Predicted binding of a three-helix minibinder to a thioredoxin-like fold domain

The target was a thioredoxin-like fold domain-containing protein from Gammaproteobacteria, and the sequence used may be one domain of a longer protein. The binder was a 70-residue helical minibinder. Every structure and every ranking described here was computed, not measured, so all statements about binding are predictions.

Target sequence: MSDLIEIYSASHCPHCSAATERIRDWLADVDFELQRHNVLDDIDRAVVLGIRQTPALVINGRLVHQGPITEKHLQRLLTQQPWRD

Starting design: SPEQRGIYEAHLEAGLRLVARGRLNMSADELRRQLLDVYREIARQVSDPAEFEQRFLARMLDILAAQYRQ

This is the structural model for those sequences.
Amino acid sequence: MSDLIEIYSASHCPHCSAATERIRDWLADVDFELQRHNVLDDIDRAVVLGIRQTPALVINGRLVHQGPITEKHLQRLLTQQPWRD
Amino acid sequence: SPEQRGIYEAHLEAGLRLVARGRLNMSADELRRQLLDVYREIARQVSDPAEFEQRFLARMLDILAAQYRQ
Repeated sequence: MSDLIEIYSASHCPHCSAATERIRDWLADVDFELQRHNVLDDIDRAVVLGIRQTPALVINGRLVHQGPITEKHLQRLLTQQPWRD
Repeated sequence: SPEQRGIYEAHLEAGLRLVARGRLNMSADELRRQLLDVYREIARQVSDPAEFEQRFLARMLDILAAQYRQ
């Protein structure tokens, strides 16, 4: 069963491309579905998720991180997998 | 420049305050539309759209979250 990873960005988010590339590289061997969304295209969902800045990382409908994403953030998230509790 | 950034920030805050204070009975759809109108008007004037967009998103989402709690 694959997890759904959603990356929320905006039109001029300088950190969002780097975050997307890191997630794609890190997940190359993992069974994930990856989707990109623009906050401006679905503002209601961004509000419900609690997003206040981009990039925002949403896994299985749960906001797990927002702001610049580092390699250490990704490693901790995939080790702890807080969205599976 | 710092002076130009200060002017853009003042325009953003003034526009957001007018929208937030204008209609307490405004629907979330109409509030979102007016906030995007403020965004587009100011975006034509800014030299750093990434910085403006980042500040606009945080403020807009806060305003809409307050609207949804009604």

The starting design was modelled against a mostly nonpolar patch of the target with charged and polar edges. Helix 3 of the binder supplied most of the contacts. Its Pro49, Ala50 and Glu53 lay against the target loop around Ser11 and His12, with the Glu53 side chain hydrogen-bonded to the backbone there. Further along, binder Leu57 packed against target Leu40, Met60 against Ile43, and Leu61 against Ile51 and Arg52, while Asp62 formed a salt bridge with Arg52. Helix 2 added Leu36 against target Ile43 and Arg32 paired with target Asp44, though binder Asp29 placed a like charge near that same Asp44. Binder Tyr68, close to the C-terminus, hydrogen-bonded to Asp44 and packed against Val47. This design was the first incumbent.

The first design combined Leu61Met and Tyr68Arg. Together they were predicted to be neutral for binding relative to the incumbent, which was retained. Leu61 had packed on target Ile51 and Arg52; Met61 reached Ala46, Val47 and Arg52 instead. Arg68 lost the tyrosine's contacts with Asp44 and only grazed Val47 and Val48. One nonpolar side chain replacing another at position 61 may have helped to hold the balance.

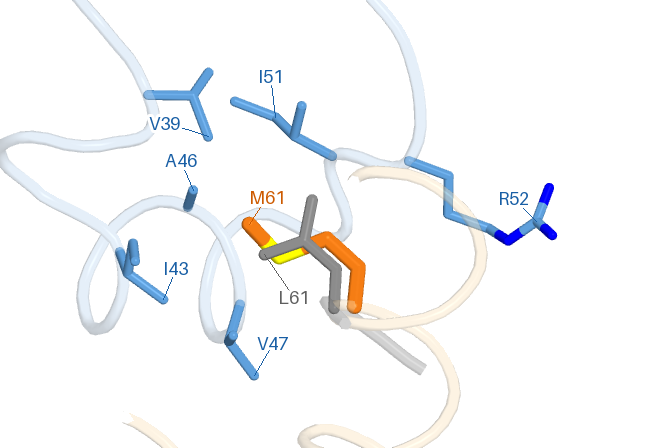
Close-up of Leu61Met, with the old side chain in gray, the new one in orange and target residues Val39, Ile43, Ala46, Val47, Ile51 and Arg52 in blue. The close-ups each come from a single predicted structure, whose polar contacts are dashed; the discussion ignores those that don't recur across predictions.

The next design carried Asp29Val and Ala65Phe. Put simply, the pair was predicted to make the binder stick to the target less tightly, and the incumbent stayed. Asp29 had sat near target Asp44, and Ala65 had made only light contact with Val47 and Arg52. Neither replacement could be placed reliably in the model, so the contacts do not show which edit did the harm.

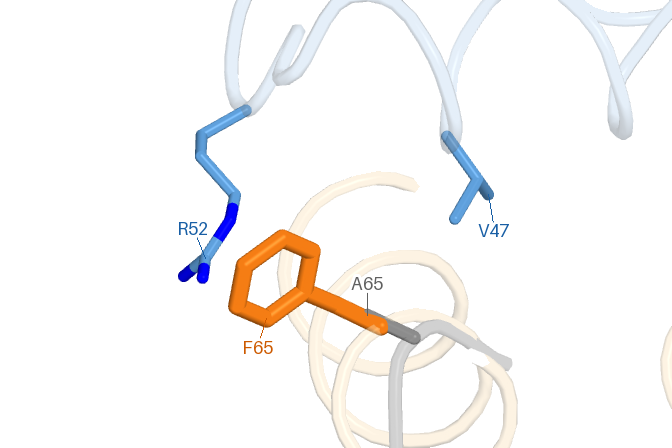
Close-up of Ala65Phe, with target residues Val47 and Arg52.

Asp62Glu was then made alone. Carrying it, the binder was predicted to bind like the incumbent, which was kept. Asp62 had formed a salt bridge with target Arg52, whereas Glu62 merely brushed that residue. The charge was unchanged but the side chain was longer, and the loss of the pairing apparently cost little.

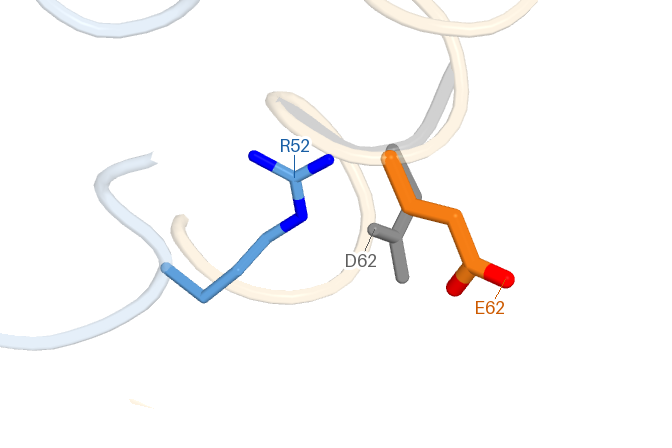
Close-up of Asp62Glu, with target residue Arg52.

With Leu57Ala and Ala58Val made together, predicted binding was poorer, and the incumbent stood. Ala57 still touched target Leu40, and Val58 lay lightly against Arg52 and Thr54. Elsewhere, Leu36 lost its packing on Ile43, Pro49 its packing on His12, and Glu53 its hydrogen bond to the His12 backbone, although Glu53 gained other contacts with Ser11 and Leu40. The smaller alanine probably offered less nonpolar surface, but the edits were not separated.

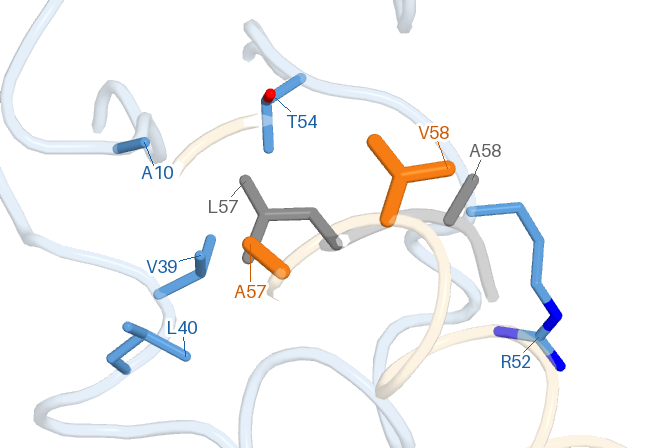
Close-up of Leu57Ala and Ala58Val, with target residues Ala10, Val39, Leu40, Arg52 and Thr54.

Ala43Ser, on helix 2 of the binder, was predicted to be neutral for binding relative to the incumbent, which remained in place. Neither alanine nor serine at this position held a steady contact with the target. The small change in polarity therefore had little at the interface to act on.

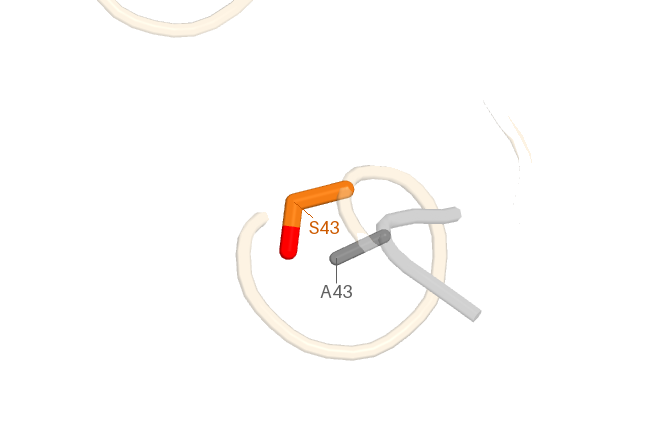
Close-up of Ala43Ser, with no target residue near enough to be drawn.

Met60Val was also tested alone. Put simply, it was expected to make the binder stick less tightly, and the incumbent was retained. Met60 had packed on target Ile43; the shorter valine only skimmed it. Leu64 gained packing on Ile43, but evidently not enough to compensate. The likely reason is the loss of side-chain reach at position 60.

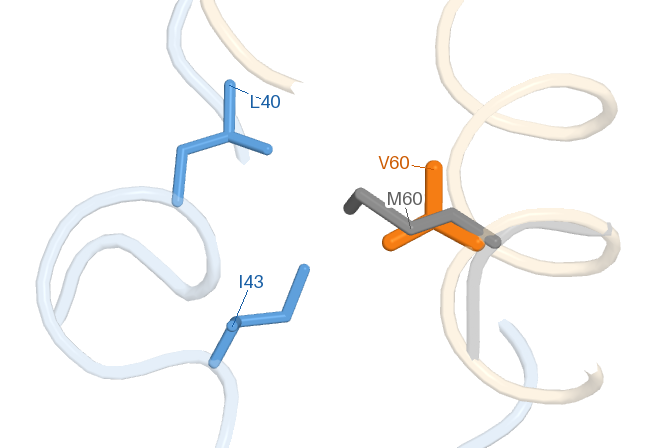
Close-up of Met60Val, with target residues Leu40 and Ile43.

Carrying Asp29Gly, the binder was predicted to bind like the incumbent, which was not replaced. The edit removed the negative charge that had sat close to target Asp44, and Gly29 made no steady contact of its own. The nearby like charges had probably cost the starting design little.

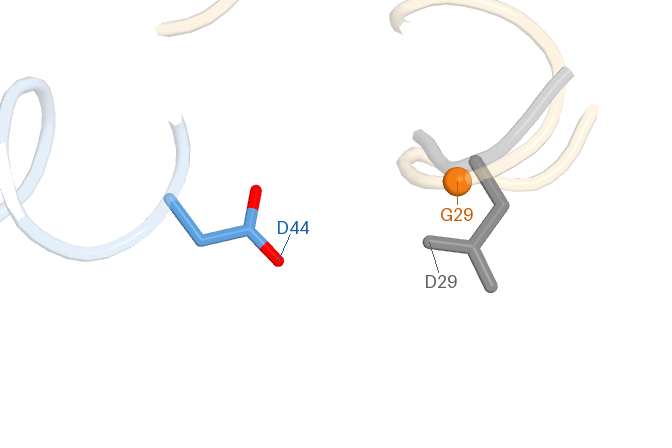
Close-up of Asp29Gly, with target residue Asp44.

With Met60Phe and Ala65Leu made together, binding was predicted to be poorer, and the incumbent stayed. Met60 had packed on target Ile43, and Ala65 had lightly touched Val47 and Arg52. Neither new side chain had a dependable position in the model. Both were bulkier than what they replaced, which may have been hard to accommodate, but the pair cannot be divided.

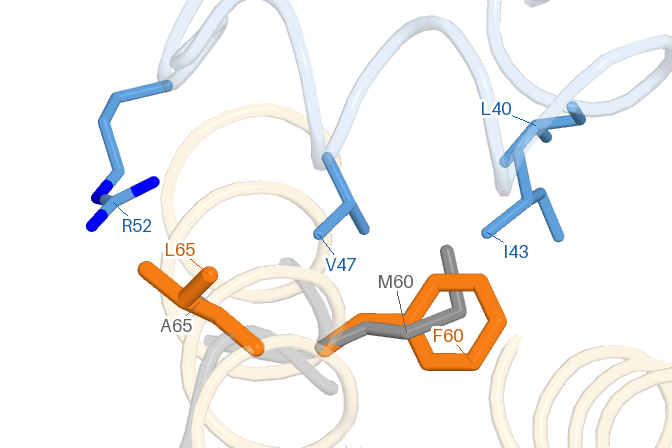
Close-up of Met60Phe and Ala65Leu, with target residues Leu40, Ile43, Val47 and Arg52.

Leu57Thr and Leu61Tyr were likewise introduced together, and were predicted to be detrimental to binding relative to the incumbent, which was kept. Leu57 had packed on target Leu40, and Leu61 on Ile51 and Arg52. The replacements were not confidently placed. Both added polarity where nonpolar side chains had faced the target, a plausible but unproven cause.

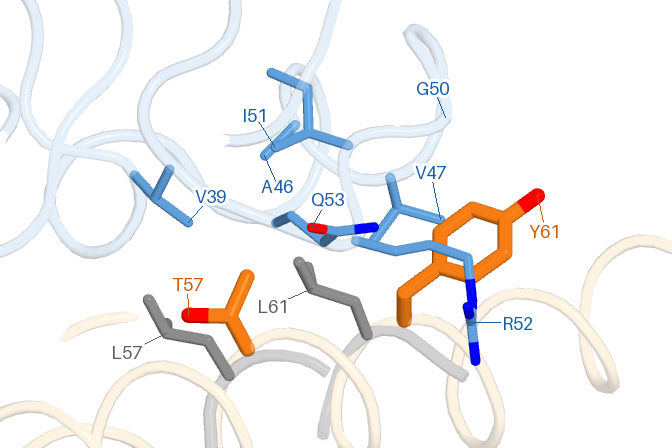
Close-up of Leu61Tyr and Leu57Thr, with target residues Val39, Ala46, Val47, Ile51 and Arg52.

Leu57Ile was made alone. Put simply, it was predicted to make the binder stick to the target much more tightly, a large improvement, and it was carried forward as the new incumbent. Ile57 itself only grazed target Ala10 and Arg52, where Leu57 had packed on Leu40. The larger change lay elsewhere: on helix 1, Ile7 now packed on His12, His11 on Leu40 and Leu18 on Ile43, while helix 2 gave up the Arg32 contacts with Ile43 and Asp44. The gain may reflect this added helix 1 contact more than the isoleucine itself.

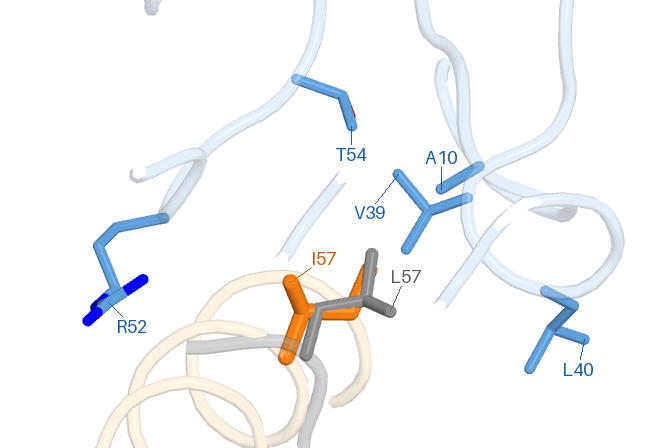
Close-up of Leu57Ile, with target residues Ala10, Val39, Leu40, Arg52 and Thr54.

Carrying Asn25Thr, in a loop of the binder, the design was predicted to bind like the incumbent, which was retained. Neither side chain made a steady contact with the target, so one small polar residue replaced another away from the interface.

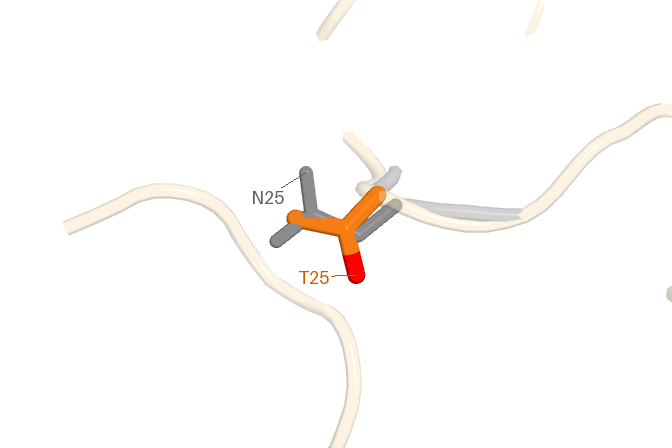
Close-up of Asn25Thr, with no target residue near enough to be drawn.

With Tyr8Met and Leu61Met together, predicted binding was comparable, and the incumbent stood. Position 8 had no steady contact before or after. Met61 kept the packing of Leu61 on target Ile43, Ala46 and Arg52, exchanging Ile51 for Val47. Ala14 gained contact with Leu40, while Asp62 lost its packing on Arg52. Methionine again appeared to be an acceptable nonpolar substitute.

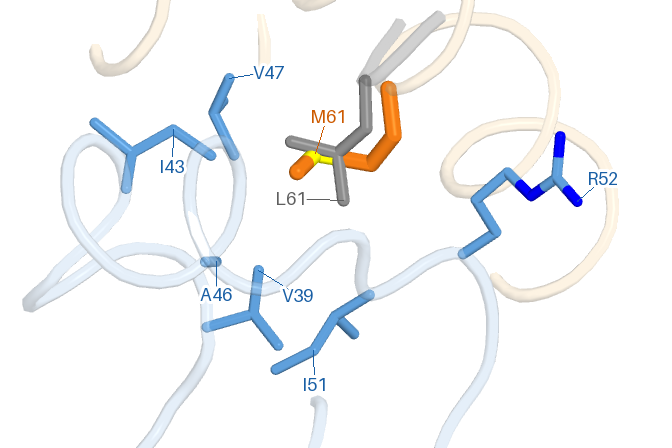
Close-up of Leu61Met, with target residues Val39, Ile43, Ala46, Val47, Ile51 and Arg52.

Gln4Leu and Ala10Glu, both on helix 1, were predicted to be beneficial for binding relative to the incumbent, and this design replaced it. Leu4 made no steady contact, as Gln4 had not. Ala10 had lightly touched target Leu40; Glu10 did the same and also brushed Ser11. Some contacts were lost, including a Glu53 hydrogen bond to His12. The contacts do not explain the gain, and neither edit can be credited alone.

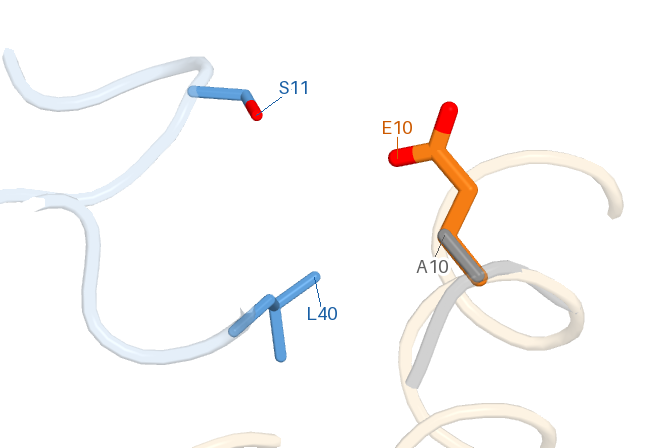
Close-up of Ala10Glu, with target residues Ser11 and Leu40.

Asp62Ala, put simply, was predicted to leave the binder sticking to the target just as before, and the incumbent was kept. Asp62 had packed on and formed a salt bridge with target Arg52; Ala62 barely reached it. As with the glutamate at this position, losing the charge pairing seemed to matter little.

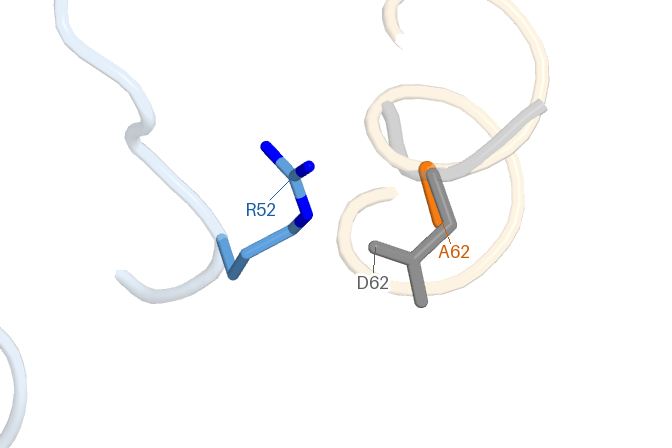
Close-up of Asp62Ala, with target residue Arg52.

Carrying Leu18Ile and Ala65Gly, the binder was predicted to bind worse than the incumbent, which stayed. Leu18 had packed on target Ile43 and Asp44, but Ile18 kept only Ile43. Gly65 retained a faint touch on Val47 and lost the one on Arg52. Leu61 and Leu64 also lost their packing on Ile43. This thinning of nonpolar contact probably contributed, though the edits were not separated.

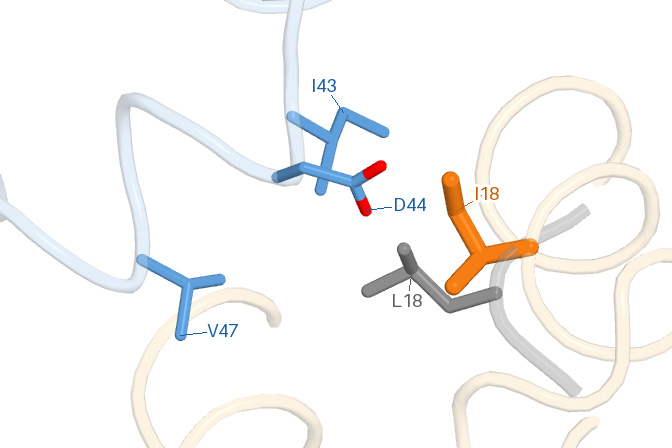
Close-up of Leu18Ile, with target residues Ile43, Asp44 and Val47.

Leu61Met and Tyr68Arg were then repeated in the changed background. With both made, predicted binding was comparable, and the incumbent remained. Met61 packed on target Ile43, Ala46, Val47 and Arg52. Arg68 now formed a salt bridge with Asp44, but Arg21 lost its own. One positive charge had in effect taken over from another, which may be why nothing was gained.

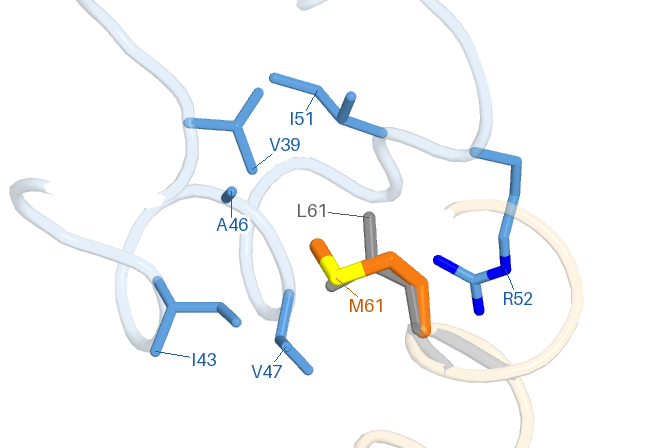
Close-up of Leu61Met, with target residues Val39, Ile43, Ala46, Val47, Ile51 and Arg52.

Glu3Ser and Ile57Leu together were predicted to be beneficial for binding relative to the incumbent, and the design was carried forward in its place. Glu3 had only grazed target His12, and Ser3 made no steady contact. Leu57, by contrast, packed on Val39, where Ile57 had merely brushed Ala10 and Arg52. Pro49 lost its packing on His12. The firmer nonpolar contact at position 57 may have helped, but the share due to Glu3Ser is unknown.

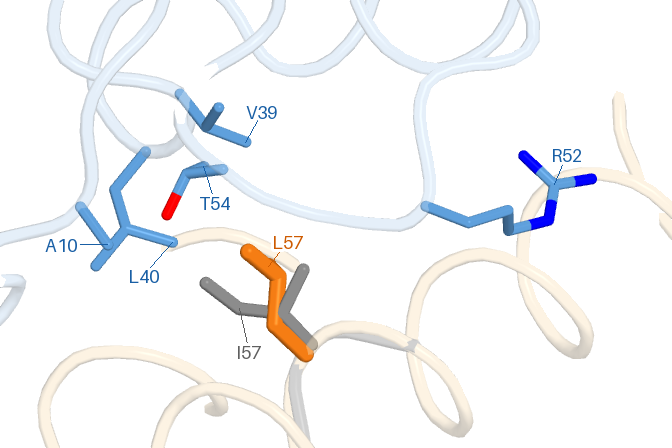
Close-up of Ile57Leu, with target residues Ala10, Val39, Leu40, Arg52 and Thr54.

Leu64Tyr and Ala65Phe, put simply, were predicted to make the binder stick less tightly, and the incumbent was retained. Tyr64 still packed on target Ile43 and Val47, and Phe65 packed on Val47. Yet Arg17 lost its hydrogen bond to the Leu40 backbone, Leu18 its packing on Asp44, and Leu61 its packing on Ile43. The added bulk may have disturbed these neighbors.

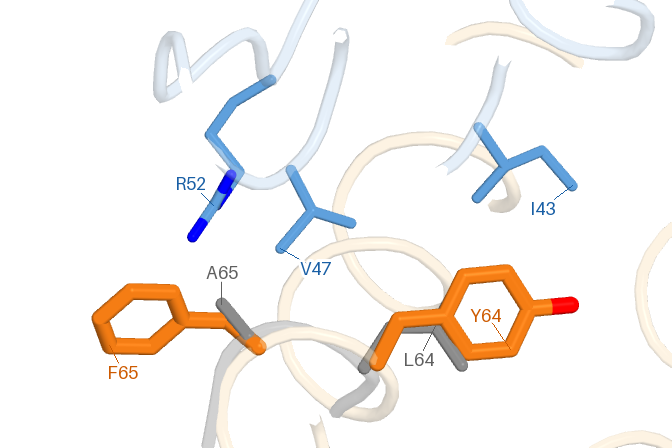
Close-up of Leu64Tyr and Ala65Phe, with target residues Ile43, Val47 and Arg52.

Carrying Ala58Trp and Leu61Phe, the binder was predicted to bind like the incumbent, which stayed. Trp58 packed on target Arg52 and Gln53, and its backbone hydrogen-bonded to that of Arg52. Phe61 packed on Ile43, Ala46 and Val47 but gave up Ile51 and Arg52, and Glu53 lost its packing on Ser11. These gains and losses plausibly offset one another.

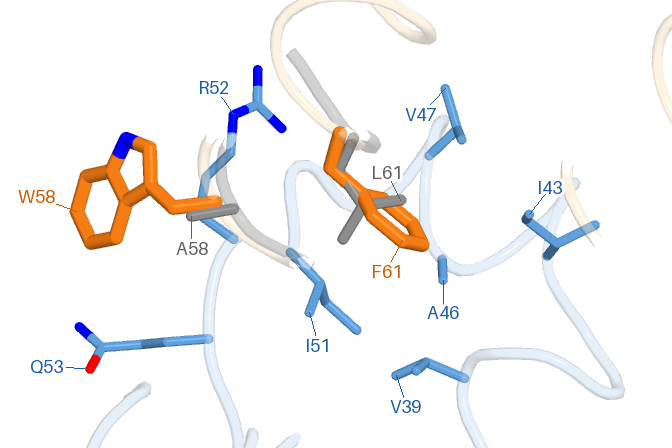
Close-up of Leu61Phe and Ala58Trp, with target residues Val39, Ile43, Ala46, Val47, Ile51, Arg52 and Gln53.

The best design overall was therefore the one that introduced Glu3Ser and Ile57Leu, predicted to bind far better than the starting design. Because position 57 had returned to leucine, it differed from the start only by Ser3, Leu4 and Glu10.

Final design: SPSLRGIYEEHLEAGLRLVARGRLNMSADELRRQLLDVYREIARQVSDPAEFEQRFLARMLDILAAQYRQ

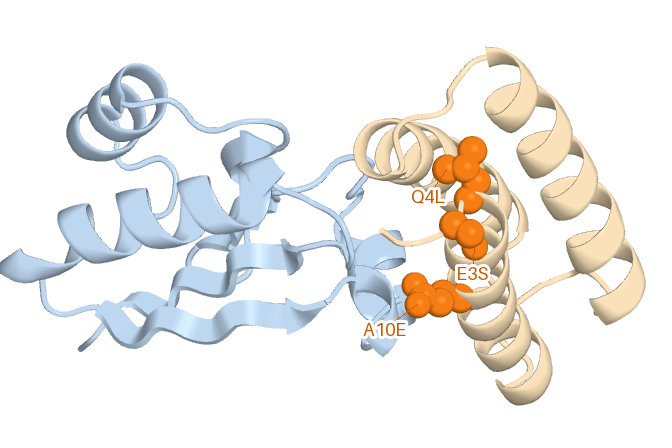
The whole final complex, with the target in pale blue, the binder in pale orange and the side chains that differ from the starting design as orange spheres.

Taken together, the predictions favored a binder that covered the target's nonpolar patch with both helix 1 and helix 3. In the final model, helix 1 placed Ile7 on target His12, His11 and Ala14 on Leu40, and Leu18 on Ile43 and Asp44. Helix 3 placed Leu57 on Val39, Leu61 on Ile43, Ile51 and Arg52, and Leu64 on Ile43 and Val47.

These positions called for nonpolar side chains of suitable size. At position 60, methionine was preferred to valine. Position 57 accepted leucine or isoleucine, while alanine and threonine appeared only in weaker pairs. Position 61 tolerated methionine and phenylalanine in the combinations tried; tyrosine appeared only in a losing pair. Every change at Ala65, whether to a larger residue or to glycine, also came in a losing pair, so keeping alanine is the cautious choice.

Around the patch, the model favored positive charge facing target Asp44, supplied by Arg21 and Arg23, and polar side chains facing the loops: Glu53 at Ser11 and His12, and Gln54 at Thr54. These residues were not varied, so their value is inferred from contacts alone. The salt bridge from Asp62 to Arg52 appeared dispensable, as did tyrosine at position 68 when arginine replaced it alongside Leu61Met. The benefit of Ser3, Leu4 and Glu10 remained unexplained by direct contacts. The main things to avoid were shortening Met60 and, less certainly, adding bulk at position 65 or polarity at position 57.